The target is a YqcC-like domain-containing protein. Its site combines a largely hydrophobic helical surface with loops bearing aromatic and charged residues.

Target sequence: MPEDYQELSRHLQRLEEELLAVGWWSDTPPDDHAMASTAPFCHDRMDFHQWLQWVLIPGFERLIEQQSALPKECAIAPMAEMAWREEDPVRVRNLVRILRDIDRQVSDP

Starting minibinder, 92 residues: MFEKARELFREILRANSPEELEEASKKFGISFGDGIMLLGFMFQVRKNPELANFPKFRPFLASVMAKLGYGEEKLKEAIDTMLEVLDEIESQ

Backbone model:
């Protein structure tokens, strides 16, 4: 049980490091200044890498800290493949691999 | 019948913090983890509506709908409802 959460935590750290390496990590949350928006978390159109940084990673870290149930149907990598389908494959290949490891760890503990 | 699903989609999309997302998820009987995943899926569908029918997402969406009391035979109607909510929010 704690080993499964520790492995997930390591994958989340790998994900953060790779987002930094490809230039998709920001110290500032998505900007919601001067915009009428009903989108969550301060941004009307959160990009997929922003969702990873500001929703997925903190959310899963919170689940780990609380030892709460992880989602049984985890499909982050398919979302990434679709979101990044027009990106340079070299840029996103490692990100997608890390997300597949997360999906596997969460869905098939 | 689908009013539960419609309200879930609205509240997930309008959550303004991780705490609000967690509260919305629990209100409808899905886990915080399911709420995180649902929000990500809906953002992708907003950008590309054809993704709502992508087969790799069916097990996840079916799982969420089952927790609301809907069978898999209702999955197409749930997808249509999600698209209606996305259109509703976008027009505001």
């Amino acid at each position: 049980m704690p080993e499964d959460y520790q492995e997930l935590s390591r994958h989340l750290q790998r994900l953060e490091e790779e987002l930094l390496a490809v230039g998709w990590w920001s110290d500032t949350p998505p900007d919601d200044h001067a915009m009428a928006s009903t989108a969550p978390f301060c941004h009307d159109r959160m990009d997929f890498h922003q969702w990873l940084q500001w929703v997925l990673i903190p959310g899963f870290e919170r689940l780990i800290e609380q030892q709460s149930a992880l989602p049984k149907e985890c499909a982050i990598a398919p979302m990434a493949e679709m979101a990044w389908r027009e990106e340079d494959p070299v840029r996103v290949r490692n990100l997608v691999r890390i997300l597949r490891d997360i999906d596997r760890q969460v869905s098939d503990p | 019948m689908f009013e539960k699903a419609r309200e879930l989609f609205r509240e997930i999309l309008r959550a303004n913090s991780p705490e609000e997302l967690e509260e919305a998820s629990k209100k409808f009987g899905i886990s915080f983890g399911d709420g995180i995943m649902l929000l990500g899926f809906m953002f992708q569908v907003r950008k590309n509506p054809e993704l709502a029918n992508f087969p790799k997402f069916r097990p996840f969406l079916a799982s969420v709908m089952a927790k609301l009391g809907y069978g898999e035979e209702k999955l197409k109607e749930a997808i249509d409802t999600m698209l209606e909510v996305l259109d509703e929010i976008e027009s505001q």

All structures and effects on binding here are computational predictions, not measurements. Each mutant is made from, and compared with, the best design so far.

## Mutant 1

Is A15F+R46N+L51W predicted to gain or lose affinity?

Result: Neither, so the starting design stays. Binder F15 packs against target V55, while N46 gives up arginine's hydrogen bond to the target D44 backbone. W51 rests on target M82, as leucine does.

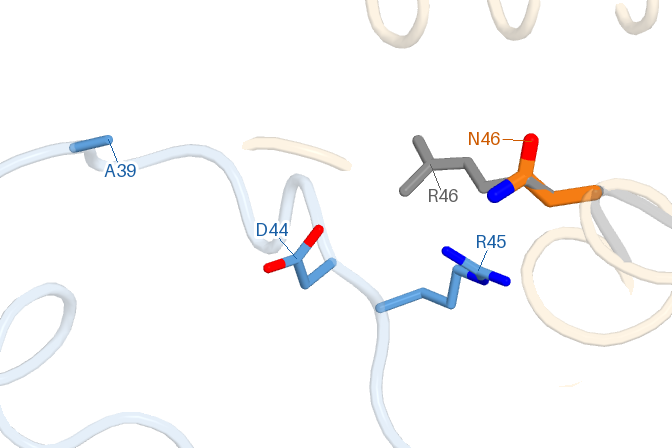
R46N near target A39, D44 and R45, with the old side chain gray, the new one orange and target residues blue. Throughout, dashed lines are the polar contacts of just the one model drawn; some don't hold up in repeat predictions, and the text doesn't count them.

## Mutant 2

Does N16P+E90Q hurt or help modelled binding?

Result: Neither, and it is set aside. The binder loses light contact with target A39–F41 and a salt bridge to target R45, suggesting both are dispensable.

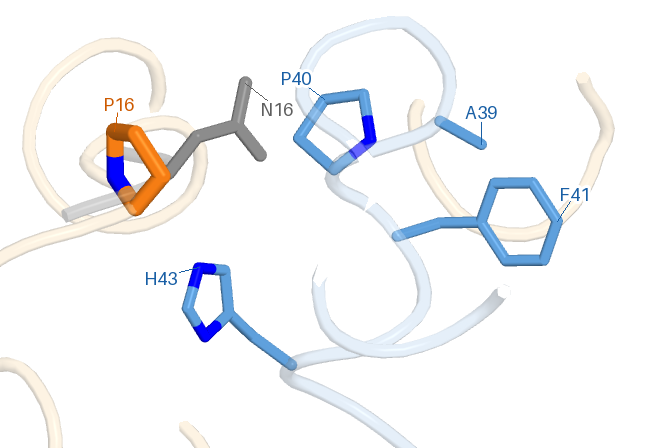
N16P near target A39, P40 and F41.

## Mutant 3

Does E90K retain, exceed or fall short of the predicted binding of the best design so far?

Result: It retains it, and is not adopted. Lysine replaces the salt bridge with a like charge beside target R45, so this pairing seems to matter little.

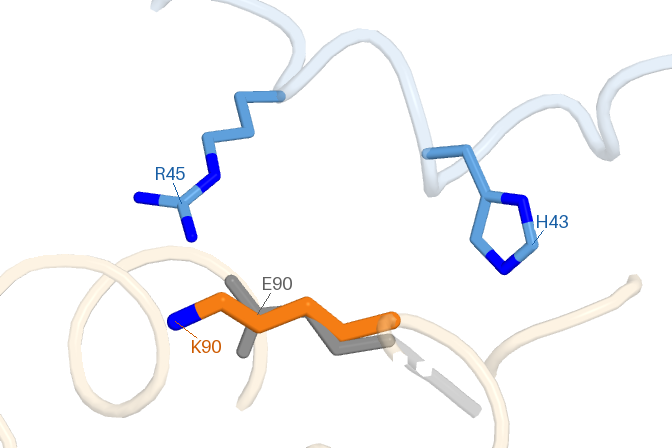
E90K near target H43 and R45.

## Mutant 4

Is R46T+P59A expected to increase affinity?

Result: No change is expected, and neither mutation is kept. The short threonine loses the hydrogen bond to target D44, again without apparent cost. Alanine, like proline, only grazes target E73.

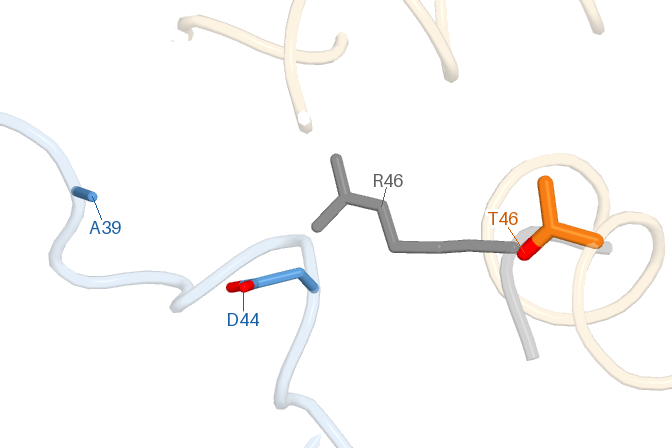
R46T near target A39 and D44.

## Mutant 5

Does I36L+G40M+N48D gain or lose predicted affinity?

Result: It loses a great deal and is dropped. L36 lets go of target L56, M40 presses into target F48, W51, I76 and M79, and D48 loses the hydrogen bond to target R85. The binder shifts, perhaps because methionine crowds the space glycine leaves open, though no mutation is tested alone.

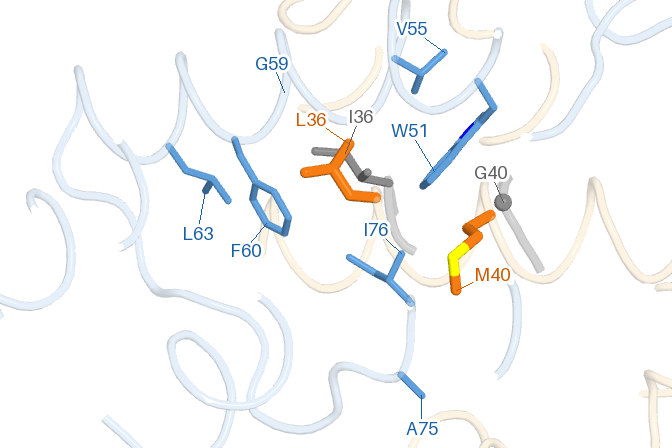
I36L+G40M near target W51, G59, F60 and I76.

## Mutant 6

Does L39H+P59K hurt or help computed binding?

Result: It helps, and both carry forward. H39 keeps leucine's contact with target V55 and trades packing on target F41 for a hydrogen bond to W51. K59 lies along target E73 and forms a salt bridge with it. Either polar pairing could explain the gain.

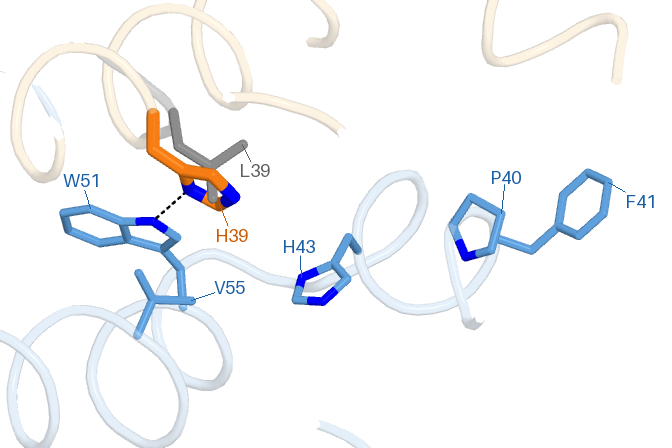
L39H near target F41, W51 and V55.

## Mutant 7

Is S31L+F43L predicted to match, exceed or fall short of the best design so far?

Result: It exceeds it, and both are kept. L31 reaches target A69, where serine has no lasting contact. L43 settles against target H43 and W51, which phenylalanine only skims, so the smaller side chain may fit better.

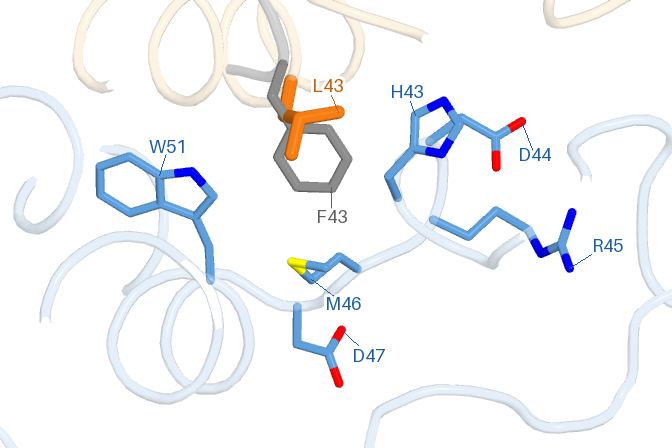
F43L near target H43, M46 and W51.

## Mutant 8

Is F60Y expected to raise affinity?

Result: No, a decrease is expected, so binder F60 stays. Both rings lie against target E73, and the contacts do not explain the cost of the added hydroxyl.

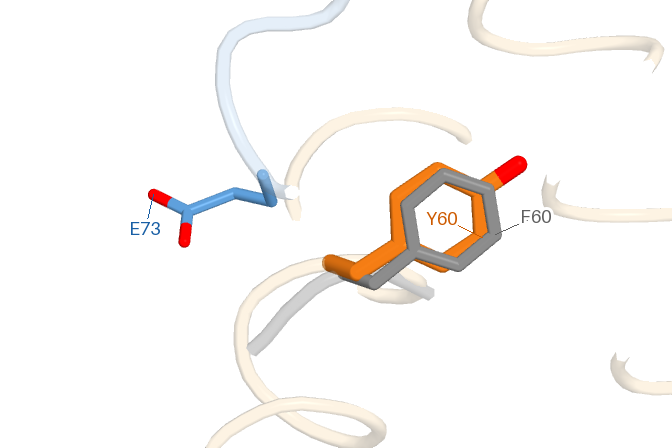
F60Y beside target E73.

## Mutant 9

Does P18L gain or lose modelled affinity?

Result: It gains, and is adopted. Both residues sit in binder helix 2 against target P58 and G59. Leucine may cover the surface left open by glycine more fully, although contacts also shift elsewhere.

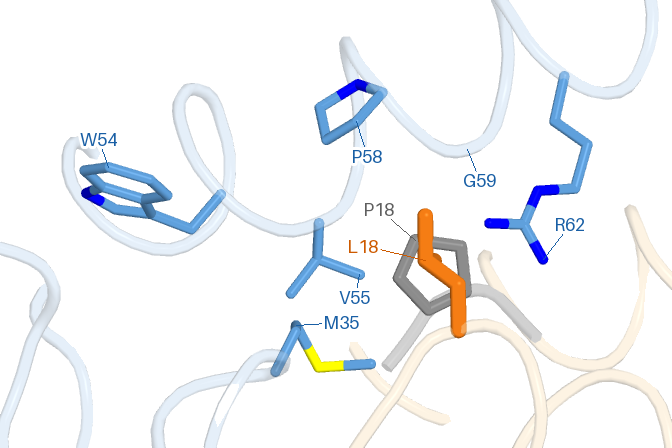
P18L near target V55, P58 and G59.

## Mutant 10

Does N16S+L83K+E90D hurt or help predicted binding?

Result: Neither, so none is kept. D90 forms a salt bridge with target R45, which E90 no longer makes at this stage, with no evident benefit. S16 only brushes the target, and K83 makes no lasting contact.

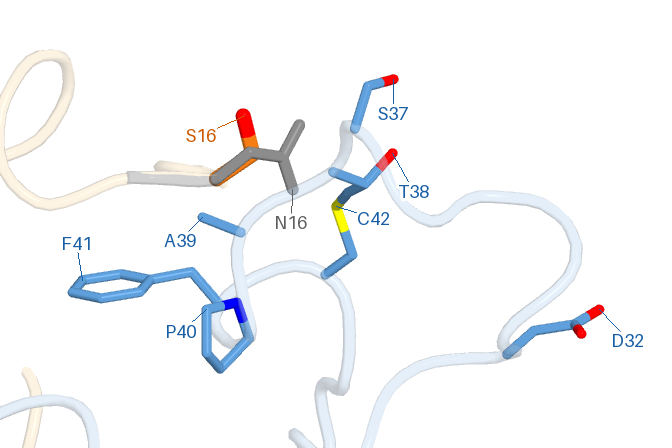
N16S near target A39, P40 and F41.

## Mutant 11

Does R14Y+L18Y retain, exceed or fall short of the computed binding of the best design so far?

Result: It falls far short and is discarded. Y14 adds packing on target P40, while Y18 keeps target P58 but exchanges G59 for R62. The ring may be too bulky to sit over the glycine, though Y14 could also be responsible.

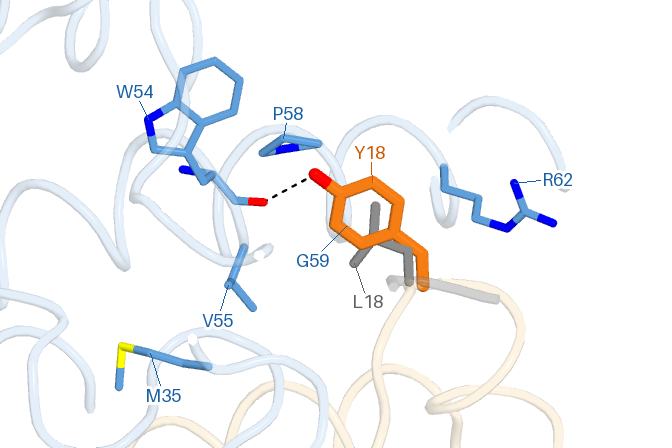
L18Y near target P58, G59 and R62.

## Mutant 12

Is L13F+N48G expected to increase affinity?

Result: No change is expected, and the design stays as it is. F13 loses a faint contact with target F41, and G48 gives up target M82 and the hydrogen bond to R85. New contacts, including a salt bridge from binder R46 to target D44, may compensate.

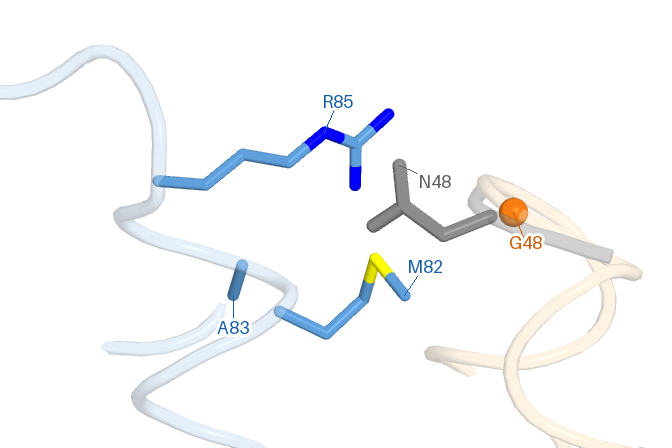
N48G near target M82, A83 and R85.

## Mutant 13

Is R14I+A15M+Q44W predicted to gain or lose affinity?

Result: It loses, and is dropped. Q44, in binder helix 3, fits against target F48 and M79, whereas tryptophan merely grazes target A83, perhaps for lack of room. That loss may outweigh M15's new packing on target F41. Binder position 14 stays off the interface.

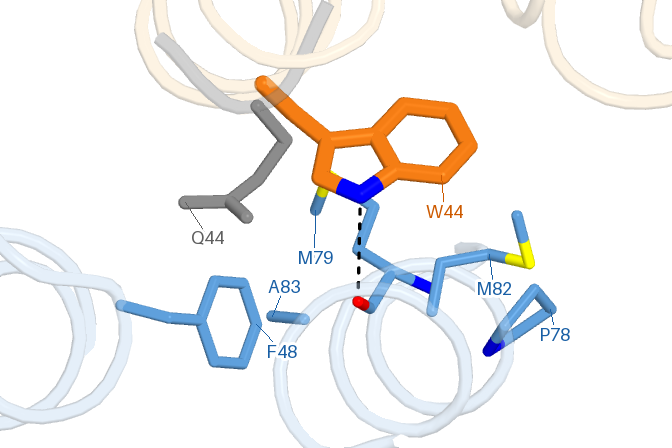
Q44W near target F48, M79 and A83.

## Mutant 14

Does M37L+F54H+F57M hurt or help modelled binding?

Result: It helps, and all three carry forward. L37 exchanges target A75 for F60, and H54 moves from target M82 to P78. Flexible M57 covers target A75, P78 and M79, where phenylalanine has by now lost contact. A better hydrophobic fit is plausible, but the credit cannot be divided.

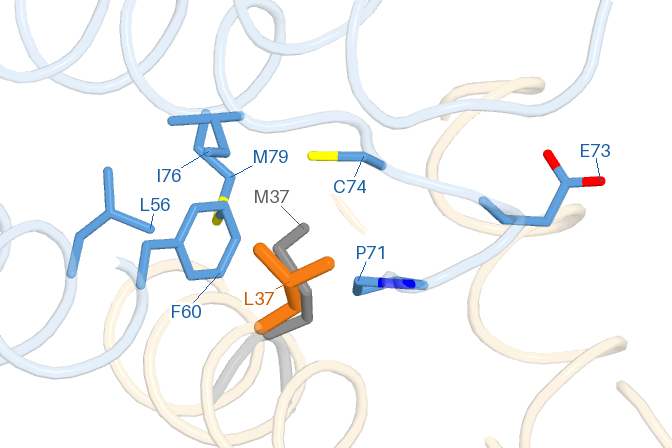
M37L near target F60, P71, C74 and I76.

## Mutant 15

Is L21M+L31M predicted to match, exceed or fall short of the best design so far?

Result: It matches it, so both leucines stay. M21 preserves the packing on target F41, while M31 sits more loosely by target A69. Both positions appear to tolerate a similar hydrophobic side chain.

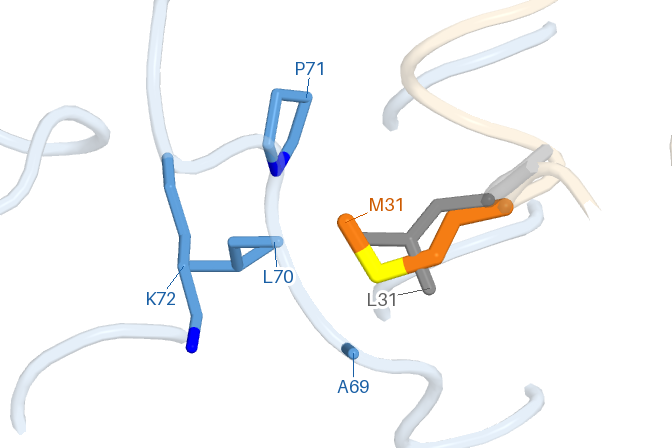
L31M near target A69, L70, P71 and K72.

## Mutant 16

Is N16S+K74Q+T81I expected to raise affinity?

Result: No change is expected, and none is adopted. S16 settles against target P40, apparently to little effect. Positions 74 and 81, in binder helix 6, make no lasting target contact before or after.

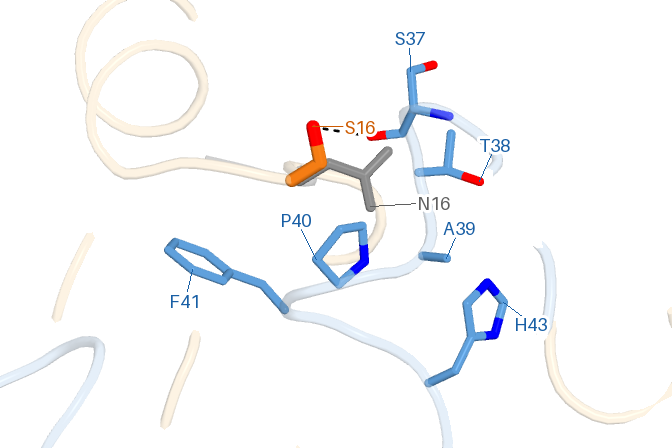
N16S near target P40 and F41.

## Mutant 17

Does G33A+D34E+E90D gain or lose computed affinity?

Result: Neither, and it is set aside. A33 and binder L31 gain packing on target P71, but binder L37 loses it and binder F32 leaves target L63, possibly an even trade. E34 still only skims target P71, and D90 stays clear.

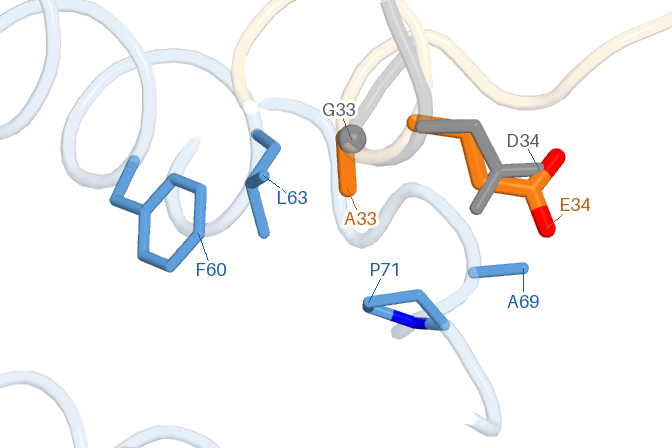
G33A+D34E near target L63 and P71.

## Which design comes out best?

Mutant 14 is the overall best, carrying P18L+S31L+M37L+L39H+F43L+F54H+F57M+P59K. Its predicted binding is far better than the starting design's, and its interface is modelled with confidence.

Final sequence: MFEKARELFREILRANSLEELEEASKKFGILFGDGILLHGFMLQVRKNPELANHPKMRKFLASVMAKLGYGEEKLKEAIDTMLEVLDEIESQ

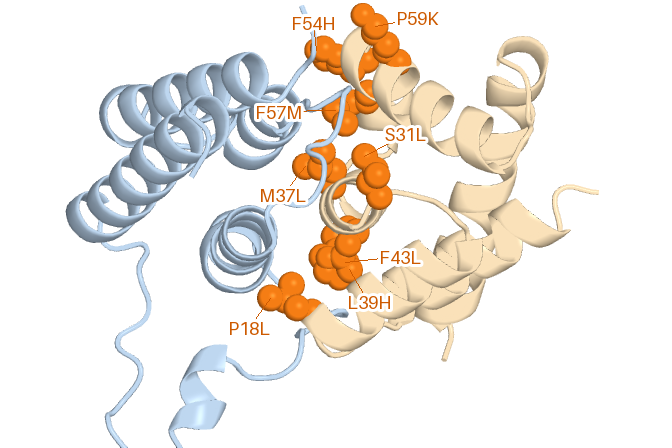
The final complex, with the target pale blue, the binder pale orange and side chains that differ from the start as orange spheres.

## What does this target want from a binder?

The predictions favor moderately sized side chains along binder helix 3. I36 and L37 meet the hydrophobic patch around target F60, L43 lies on target H43, and Q44 fits against target F48 and M79. H39 combines packing with a hydrogen bond to target W51.

Around that helix, they favor leucine at binder position 18 over target P58 and G59, the only gain traced to a single mutation. Grouped changes support leucine or methionine at binder 31 near target A69, histidine at 54 and methionine at 57 near target P78, and lysine at 59 opposite target E73. Binder positions 16, 46 and 90 seem tolerant of the changes tried.

The predictions disfavor tyrosine at binder 60. They also suggest avoiding extra bulk at binder 18, 40 and 44, although tyrosine, methionine and tryptophan, respectively, appear there only alongside other mutations.